A tryptophan stands exposed on a helix of this target, with a glutamate one helical turn further along, so a binder meets a broad aromatic face and a negative charge side by side. The target is NADH-quinone oxidoreductase subunit 2 from bacteria, possibly a single domain of it. It belongs to the respiratory enzyme that passes electrons from NADH to quinone. The binder is a helical miniprotein of 69 residues.

Target sequence: MAVLTEEMRQEAERIIAQYPQRKAAIMPLLWLVQERFGYIPHEAVPEIADLADTTPVHVEAIIKFYEMFHDHPVGKCQLMLCTNISCLLWGADKTLQKLKEVLGVEVGETTPDGLFTLEEFECLAACDKAPVLLVNAVELLEKVTPDKVEQIIAELRQRYGNGAQALIGQGQ
Starting binder sequence: SSEEYKRFKRSKKIAKKLLKEAEKEGSDESWKKLVNFIKSLPMKFEKRITSIILKEYRPKELMYYLMVH

Backbone model:
């Protein structure tokens, strides 16, 4: 069964019409799909490729290159802790353990309320800022020692837990 | 490193300035200037800065030139 509905395909064609080339519409089509489903279902990739007159491999490459696209379901607040060896030397493993305890999940999992997803990543500002926690791909928190985790999670829960689905990076 | 993070913050500031200029001028050249700057950056800066901008605002011209320029 097709992932894109007829309504979505009509909107996709309206989007494509705004561009000189169908291939230029890959990113807007990815946003259309991600806004509808919260991520890019794997099954949507060939459908997007057909609409944009390109290959599924090309669409996958765009999804994986840009950090704002998700190829799996994520919570409203994606938390990525850097666990490179340099960050581990500065205690990132202890922060990771505290995050697991406070959130009640393992790496790769989402909290039961759908709010937080815990993941690992490779950070830009490695050892002198460690441990570092990237929130929703846009906000980098530095020197996140285990004692700060509970307060950070509480603040994020208030920001994202009240039904308002604001993107991180809108900092108030 | 601290130097790399400072370069990132400066790059983000420049990109946001170029975005405001492109929005005001609306010319193909102003949009190409923004995209050229973004693509001149290390890949990890490019993808992070692009993600920040496009999560807040998704101008058709930016998305177009990112794909074809």
């Amino acid at each position: 069964m097709a992932v894109l509905t007829e309504e979505m395909r009509q909107e996709a064609e309206r989007i494509i019409a705004q561009y000189p080339q169908r291939k230029a519409a890959i990113m807007p089509l990815l946003w259309l799909v991600q806004e509808r489903f919260g991520y890019i279902p794997h099954e949507a990739v060939p459908e997007i490729a057909d609409l944009a007159d390109t290959t599924p491999v090309h669409v996958e490459a765009i999804i994986k290159f840009y950090e704002m696209f998700h190829d799996h379901p994520v919570g409203k607040c994606q938390l990525m802790l850097c666990t490179n060896i340099s960050c581990l030397l500065w205690g990132a493993d202890k922060t990771l353990q505290k995050l697991k305890e406070v959130l009640g999940v393992e790496v790769g999992e989402t909290t039961p309320d759908g709010l937080f997803t815990l993941e690992e990543f490779e950070c830009l500002a490695a050892c002198d800022k460690a441990p570092v926690l990237l929130v929703n791909a846009v906000e980098l928190l530095e020197k996140v020692t285990p004692d700060k985790v509970e307060q950070i999670i509480a603040e994020l829960r208030q920001r994202y837990g009240n039904g308002a689905q604001a993107l991180i990076g809108q900092g108030q | 490193s601290s130097e790399e993070y400072k370069r990132f913050k400066r790059s983000k500031k420049i990109a946001k300035k170029l975005l405001k200029e492109a929005e005001k001028e609306g010319s193909d050249e102003s949009w190409k200037k923004l995209v050229n700057f973004i693509k001149s950056l290390p890949m990890k800066f490019e993808k992070r800065i692009t993600s920040i901008i496009l999560k807040e605002y998704r101008p058709k011209e930016l998305m177009y030139y990112l794909m074809v320029h």

Structures and outcomes here are all computed; nobody has measured binding.

The tryptophan is Trp31 and the glutamate Glu35. Around them lie Met27 and Pro28, a loop running from Phe65 to Met68, and a second patch built from Leu124, Ala125 and Val138. In the starting design, binder helix 3 lies along the loop and the second patch, helix 4 covers the target's Tyr19, Ala24 and Met27, and helix 1 reaches the edge near Leu124. Binder Arg58, between helices 3 and 4, pairs with Glu35.

## Variant 1: positions 4 and 43

The mutations are glutamate 4 to arginine, on helix 1, and methionine 43 to isoleucine, at the start of helix 3. In the starting design, Glu4 only grazes the target's Leu124, while Met43 rests against Phe65.

Under these two mutations, predicted affinity for the target goes up, and both carry forward into the current lead. Arg4 now lies against Ala125, and Ile43 keeps its place on Phe65. Binder Leu54 also gains Trp31 and Tyr66. Arginine's longer chain may help at the edge, but the pair was tested together, so neither mutation earns the credit alone.

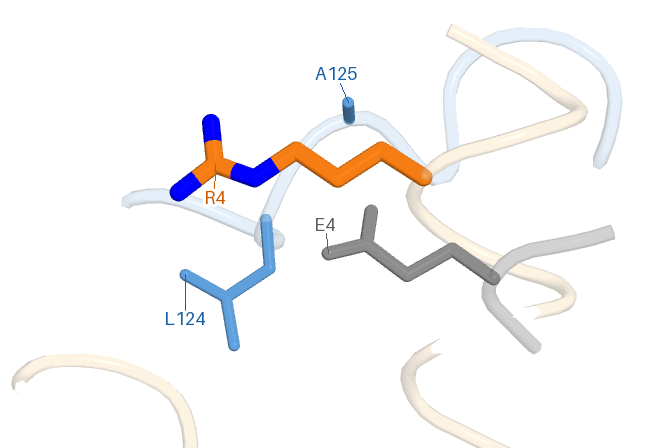
Glutamate 4 to arginine near target Leu124 and Ala125, with the old side chain gray, the new one orange and the target's residues blue. Only one of the repeated predictions is pictured each time, with dashes for its possible hydrogen bonds; the description keeps to bonds found in a majority of the models.

## Variant 2: positions 1, 44 and 60

The mutations are serine 1 to arginine, lysine 44 to glutamine and lysine 60 to proline. In the current lead, Ser1 brushes target Ala125 and Cys127. Lys44, on helix 3, forms a salt bridge with Glu122 and lies on Leu124. Lys60, on helix 4, covers Tyr19.

Relative to the current lead, this set makes the predicted interaction with the target weaker, so none of it is kept. Gln44 still touches Leu124 but, being neutral, cannot pair with Glu122, which may be part of the cost. Arg1 finds no lasting contact, and Pro60 meets Tyr19 through a backbone hydrogen bond. Leu54 loses Met27, Trp31 and Tyr66.

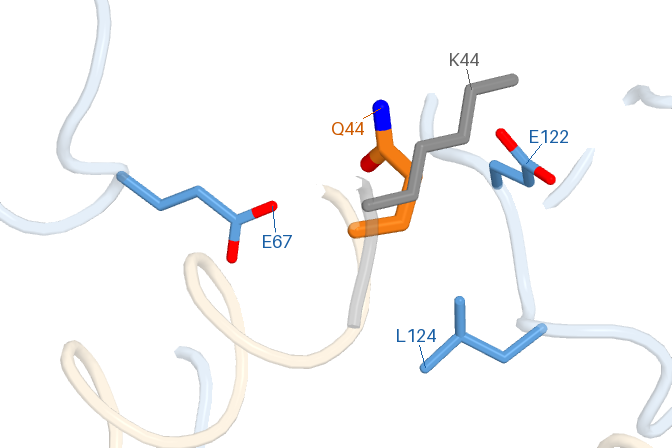
Lysine 44 to glutamine, shown with target Glu67, Glu122 and Leu124.

## Variant 3: positions 5, 50 and 67

The mutations are tyrosine 5 to glutamate, threonine 50 to isoleucine and methionine 67 to glutamate. Tyr5, on helix 1, covers the target's Ala125, Ala126 and Leu140. Thr50 sits on Tyr66. Met67, on helix 4, fills a greasy spot between Ala24, Ile26, Met27 and Ile62.

If these three mutations are introduced into the binder, binding to the target is predicted to weaken, and the current lead stands. Glu5 gains a salt bridge with Lys129 but sits near the like charges of Asp128 and Glu142. Glu67 hydrogen-bonds to His58 and keeps only Ala24 of its old neighbors, while Ile50 stays on Tyr66. A likely factor is that two charged side chains replace nonpolar contact, though the set cannot be split.

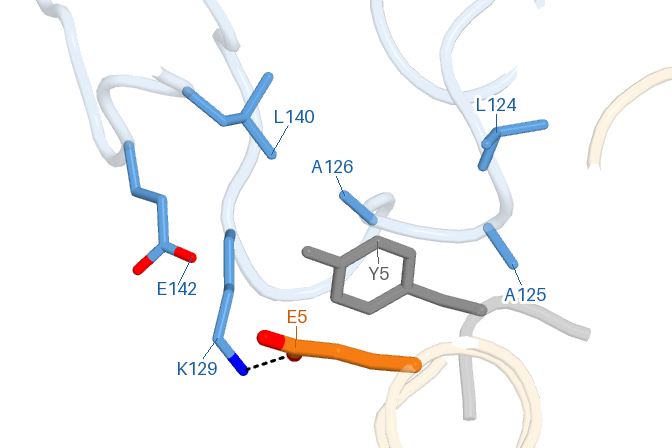
Tyrosine 5 to glutamate, among target Leu124, Ala125, Ala126, Lys129, Leu140 and Glu142.

## Variant 4: position 55

The single mutation is lysine 55 to isoleucine, on helix 3. Lys55 hydrogen-bonds to the backbone of target Asn136 and lies against Asn136 and Val138.

Under lysine 55 to isoleucine, predicted affinity for the target goes up, and the mutation joins the current lead. Ile55 gives up the hydrogen bond, stays on Val138 and adds Met68. Since nothing else changes in the sequence, the gain belongs to this position. The likely reason is that an uncharged, greasy side chain suits the nonpolar surfaces of Met68 and Val138.

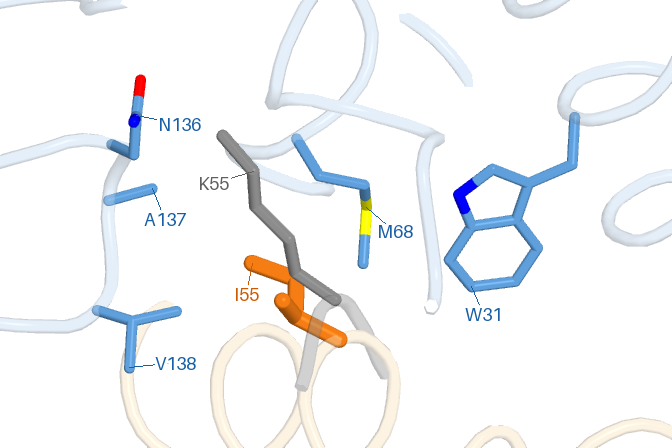
Lysine 55 to isoleucine, facing target Trp31, Met68, Asn136, Ala137 and Val138.

## Variant 5: positions 50, 56 and 60

The mutations are threonine 50 to serine, glutamate 56 to arginine and lysine 60 to methionine. Thr50 rests on the target's Tyr66, Glu56 hardly reaches Val138, and Lys60 covers Tyr19.

Relative to the current lead, the set makes the predicted interaction with the target stronger, and all three mutations carry forward. Arg56 now lies firmly on Val138, and Met60 touches Gln18 as well as Tyr19. Ser50 keeps only light contact with Phe65 and Tyr66, and Lys47 loses its touch on Glu67. The extra contact at 56 and 60 may outweigh those losses, but the three shares remain unknown.

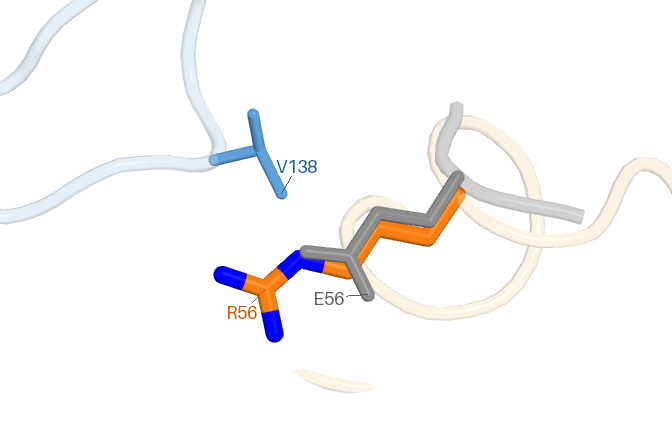
Glutamate 56 to arginine beside target Val138.

## Variant 6: positions 46 and 51

The mutations are glutamate 46 to lysine and serine 51 to tyrosine, both on helix 3. Glu46 lies against the target's Phe65. Ser51 nestles against Glu67 and hydrogen-bonds to its backbone.

If both mutations are introduced into the binder, binding to the target is predicted to weaken greatly, and the current lead is unchanged. The model does not settle on a trustworthy arrangement, so no new contacts can be read. Tyrosine is much bulkier than serine and may not fit so close to the loop, but the contacts cannot confirm this or rule out a cost from Lys46.

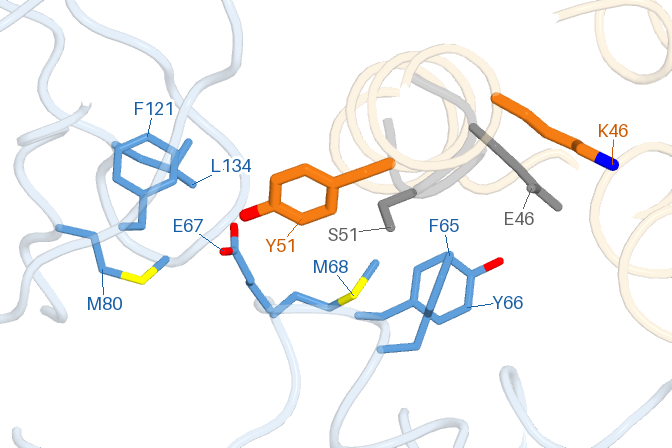
Serine 51 to tyrosine and glutamate 46 to lysine, with target Phe65, Tyr66, Glu67 and Met68 among the residues drawn.

## Variant 7: positions 58 and 63

The mutations are arginine 58 to methionine and methionine 63 to valine. Arg58 lies on target Trp31 and forms a salt bridge with Glu35. Met63, on helix 4, touches Met27, Pro28 and Trp31.

Under these mutations, predicted affinity for the target goes down sharply, and neither is kept. Met58 still covers Trp31 and adds Met27 and Pro28, but it has no charge to offer Glu35. Val63 loses Trp31 and picks up Tyr19. The missing salt bridge is a plausible main cost, though the shorter side chain at 63 may contribute.

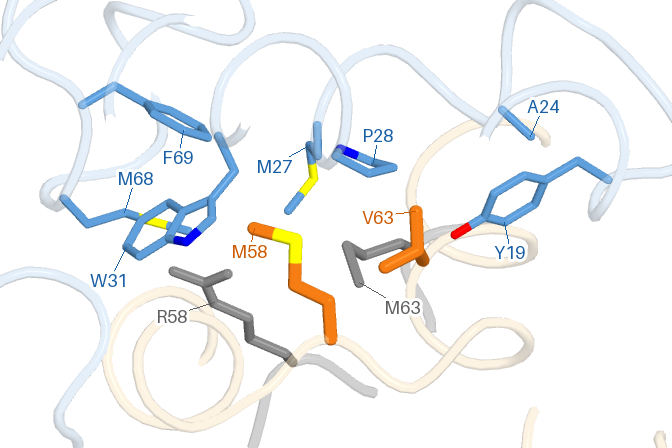
Methionine 63 to valine and arginine 58 to methionine, around target Met27, Pro28 and Trp31.

## Variant 8: position 5

The single mutation is tyrosine 5 to tryptophan. In the current lead, Tyr5 lies across the target's Ala125 and Ala126.

Relative to the current lead, tyrosine 5 to tryptophan makes the predicted interaction with the target neither stronger nor weaker, so the tyrosine stays. Trp5 keeps both alanines and adds Leu140. One aromatic side chain replaces another, which probably explains why so little changes.

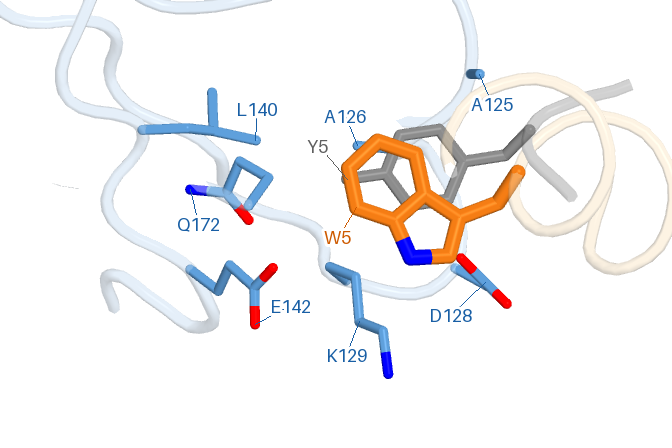
Tyrosine 5 to tryptophan, near target Ala125, Ala126 and Leu140.

## Variant 9: positions 4, 47 and 51

The mutations are arginine 4 to methionine, lysine 47 to glutamate and serine 51 to threonine. Arg4 lies on target Ala125, Lys47 on Phe65, and Ser51 against Glu67, with a hydrogen bond to its backbone.

If the three mutations are introduced into the binder, binding to the target is predicted to weaken by a wide margin, and the current lead holds. Glu47 still touches Phe65 but sits close to Glu67, and that clash of like charges is a likely contributor. Thr51 moves onto Met68 without the hydrogen bond, Met4 merely skims Leu124, and Arg48 loses its packing against Glu67. The shares cannot be separated.

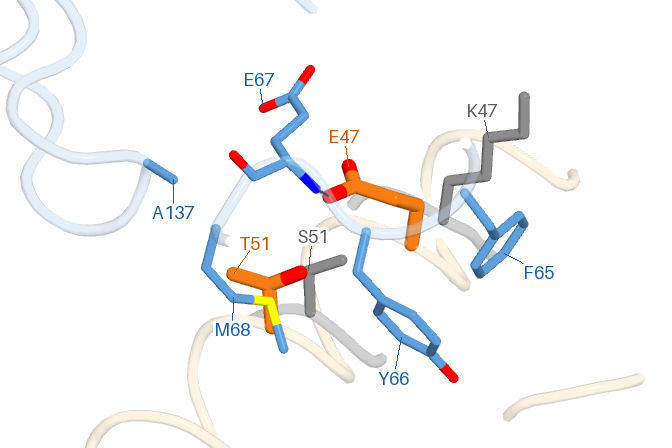
Serine 51 to threonine and lysine 47 to glutamate, along target Phe65, Tyr66, Glu67 and Met68.

## Variant 10: positions 48, 54 and 56

The mutations are arginine 48 to valine, leucine 54 to methionine and arginine 56 to methionine. Arg48 forms a salt bridge with target Glu67 and also covers Leu124. Leu54 fits among Met27, Tyr66 and Met68, and Arg56 lies on Val138.

Under this set, predicted affinity for the target goes down by a large amount, and the current lead remains. Met54 and Met56 keep the same neighbors as before. Val48, short and uncharged, has only faint contact with Glu67, so the lost charge pairing is the most visible suspect.

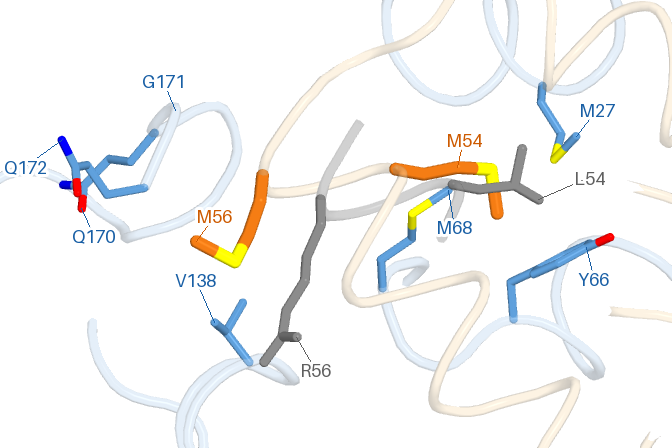
Leucine 54 to methionine and arginine 56 to methionine, with target Met27, Tyr66, Met68 and Val138.

## Variant 11: positions 1, 5 and 8

The mutations, all near the start of the binder, are serine 1 to leucine, tyrosine 5 to leucine and phenylalanine 8 to valine. Ser1 brushes target Ala125, Tyr5 covers Ala125 and Ala126, and Phe8 rests on Leu124.

Relative to the current lead, these mutations make the predicted interaction with the target much weaker, and they are dropped. Leu5 leaves both alanines and only skims Leu140 and Glu142. Leu1 grazes Asp128, while Val8 stays on Leu124. Losing the broad aromatic ring at position 5 may matter most, but the set leaves that open.

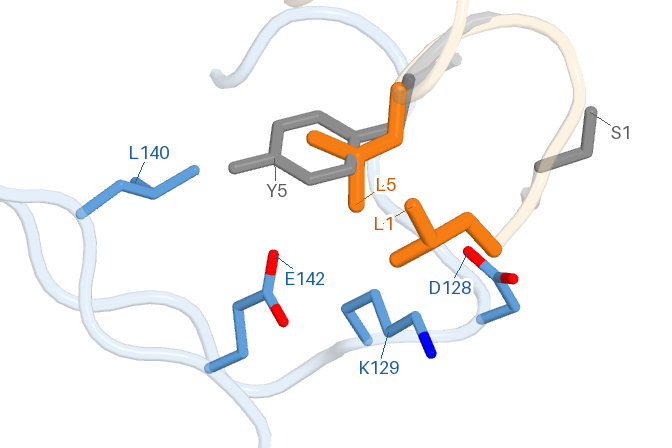
Tyrosine 5 to leucine and serine 1 to leucine, with the old binder laid onto the new pose near target Asp128, Lys129, Leu140 and Glu142.

## Variant 12: positions 45 and 56

The mutations are phenylalanine 45 to alanine and arginine 56 to alanine. Phe45 sits on target Leu124, and Arg56 on Val138.

If both alanines are introduced into the binder, binding to the target is predicted to weaken, and the current lead stays as it is. Ala45 scarcely meets Leu124, and Ala56 has no lasting contact. Arg48 gains a hydrogen bond to the backbone of Ala137. Alanine is probably too small to replace either side chain's contact.

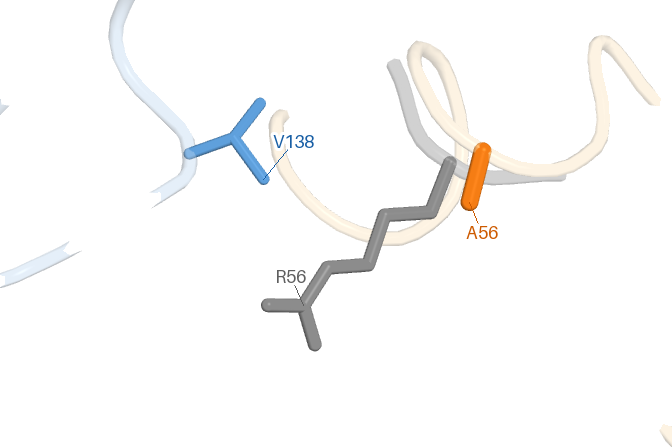
Arginine 56 to alanine beside target Val138.

## Variant 13: positions 46, 52 and 54

The mutations are glutamate 46 to methionine, isoleucine 52 to methionine and leucine 54 to asparagine. Glu46 touches target Phe65, Ile52 touches Val138, and Leu54 sits among Met27, Tyr66 and Met68.

Under these mutations, predicted affinity for the target goes down severely, and none is adopted. The modelled complex is too uncertain to show what the new side chains do. Polar asparagine is a poor match for Leu54's largely nonpolar surroundings, which may contribute.

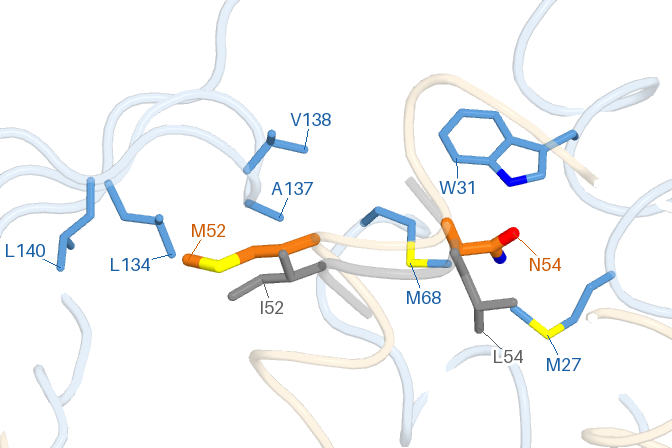
Leucine 54 to asparagine and isoleucine 52 to methionine, near target Met27, Met68 and Val138.

## Variant 14: positions 5, 46 and 64

The mutations are tyrosine 5 to histidine, glutamate 46 to leucine and tyrosine 64 to arginine. Tyr5 covers target Ala125 and Ala126, Glu46 lies on Phe65, and Tyr64, on helix 4, meets Tyr19, Pro20 and Ala24.

Relative to the current lead, the set makes the predicted interaction with the target far weaker, and the lead is retained. Again, no reliable placement emerges. Arg64 swaps an aromatic ring for a charged chain, a possible cost that the contacts cannot test.

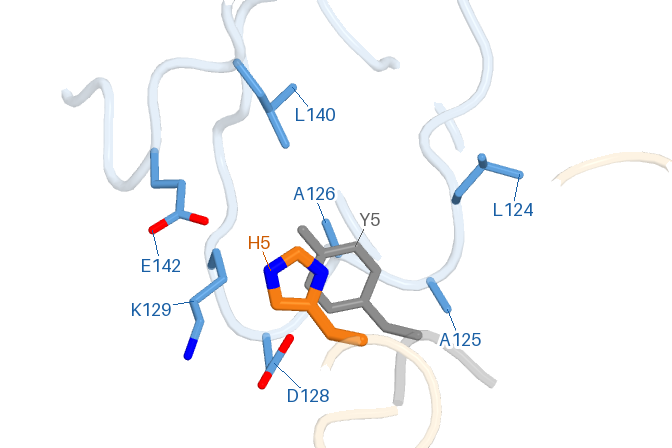
Tyrosine 5 to histidine, with target Ala125, Ala126 and Leu140 among the residues drawn.

## Variant 15: positions 55, 64 and 66

The mutations are isoleucine 55 to leucine, tyrosine 64 to histidine and leucine 66 to alanine. Ile55 touches target Met68, Ala137 and Val138. Tyr64 covers Tyr19, Pro20 and Ala24, and Leu66 rests on Met27.

If this set is introduced into the binder, binding to the target is predicted to weaken heavily, and the current lead stands. The model gives no dependable view of the new contacts. Alanine 66 offers less surface to Met27, one possible factor among three.

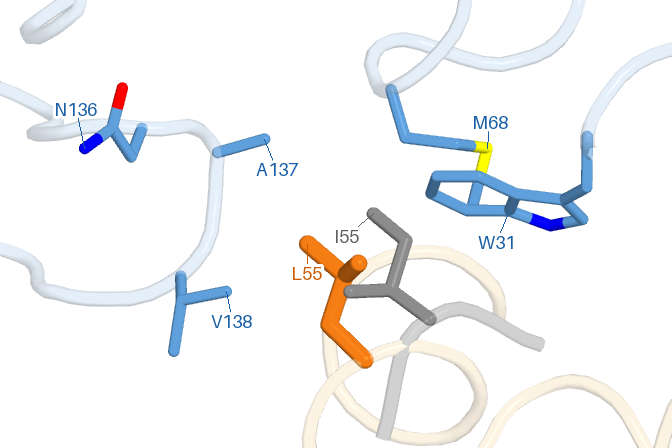
Isoleucine 55 to leucine, near target Met68, Ala137 and Val138.

## The final design

The best design overall is the lead left by variant 5. It carries arginine 4, isoleucine 43, serine 50, isoleucine 55, arginine 56 and methionine 60, and is predicted to bind far better than the starting design.

Final binder sequence: SSERYKRFKRSKKIAKKLLKEAEKEGSDESWKKLVNFIKSLPIKFEKRISSIILIRYRPMELMYYLMVH

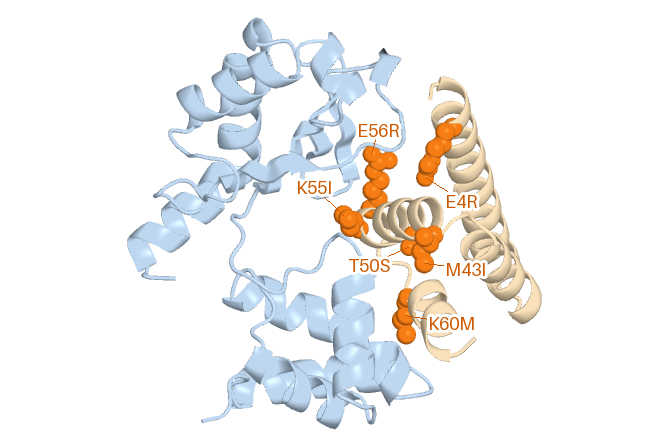
The whole final complex, with the target pale blue, the binder pale orange and the side chains that differ from the start as orange spheres.

## What this target wants from a binder

The predictions favor positive charge opposite the target's acidic residues: Lys44 toward Glu122, Arg48 toward Glu67 and Arg58 toward Glu35. Each loses its salt bridge in a weaker variant, though always alongside other mutations. Glutamate at 47, close to Glu67, is best avoided.

Between the charges, they favor nonpolar side chains. Isoleucine at 55 has the clearest support, because it improves on lysine alone. Leu54, Met63, Leu66 and Met67 suit the surface around Met27, and Phe8 and Phe45 cover Leu124. Small, polar or acidic replacements there appear only in weaker sets.

Position 5 wants a broad aromatic side chain, with tyrosine and tryptophan predicted to be equivalent. Tyr64 probably plays a similar part beside Tyr19. Position 51 seems to want a small serine against the loop at Glu67. Glu46 is best left alone: lysine, methionine and leucine all appear in much weaker sets, for reasons the contacts do not show. Arginine at 4 and 56 and methionine at 60 come from improved sets, but their separate worth is untested.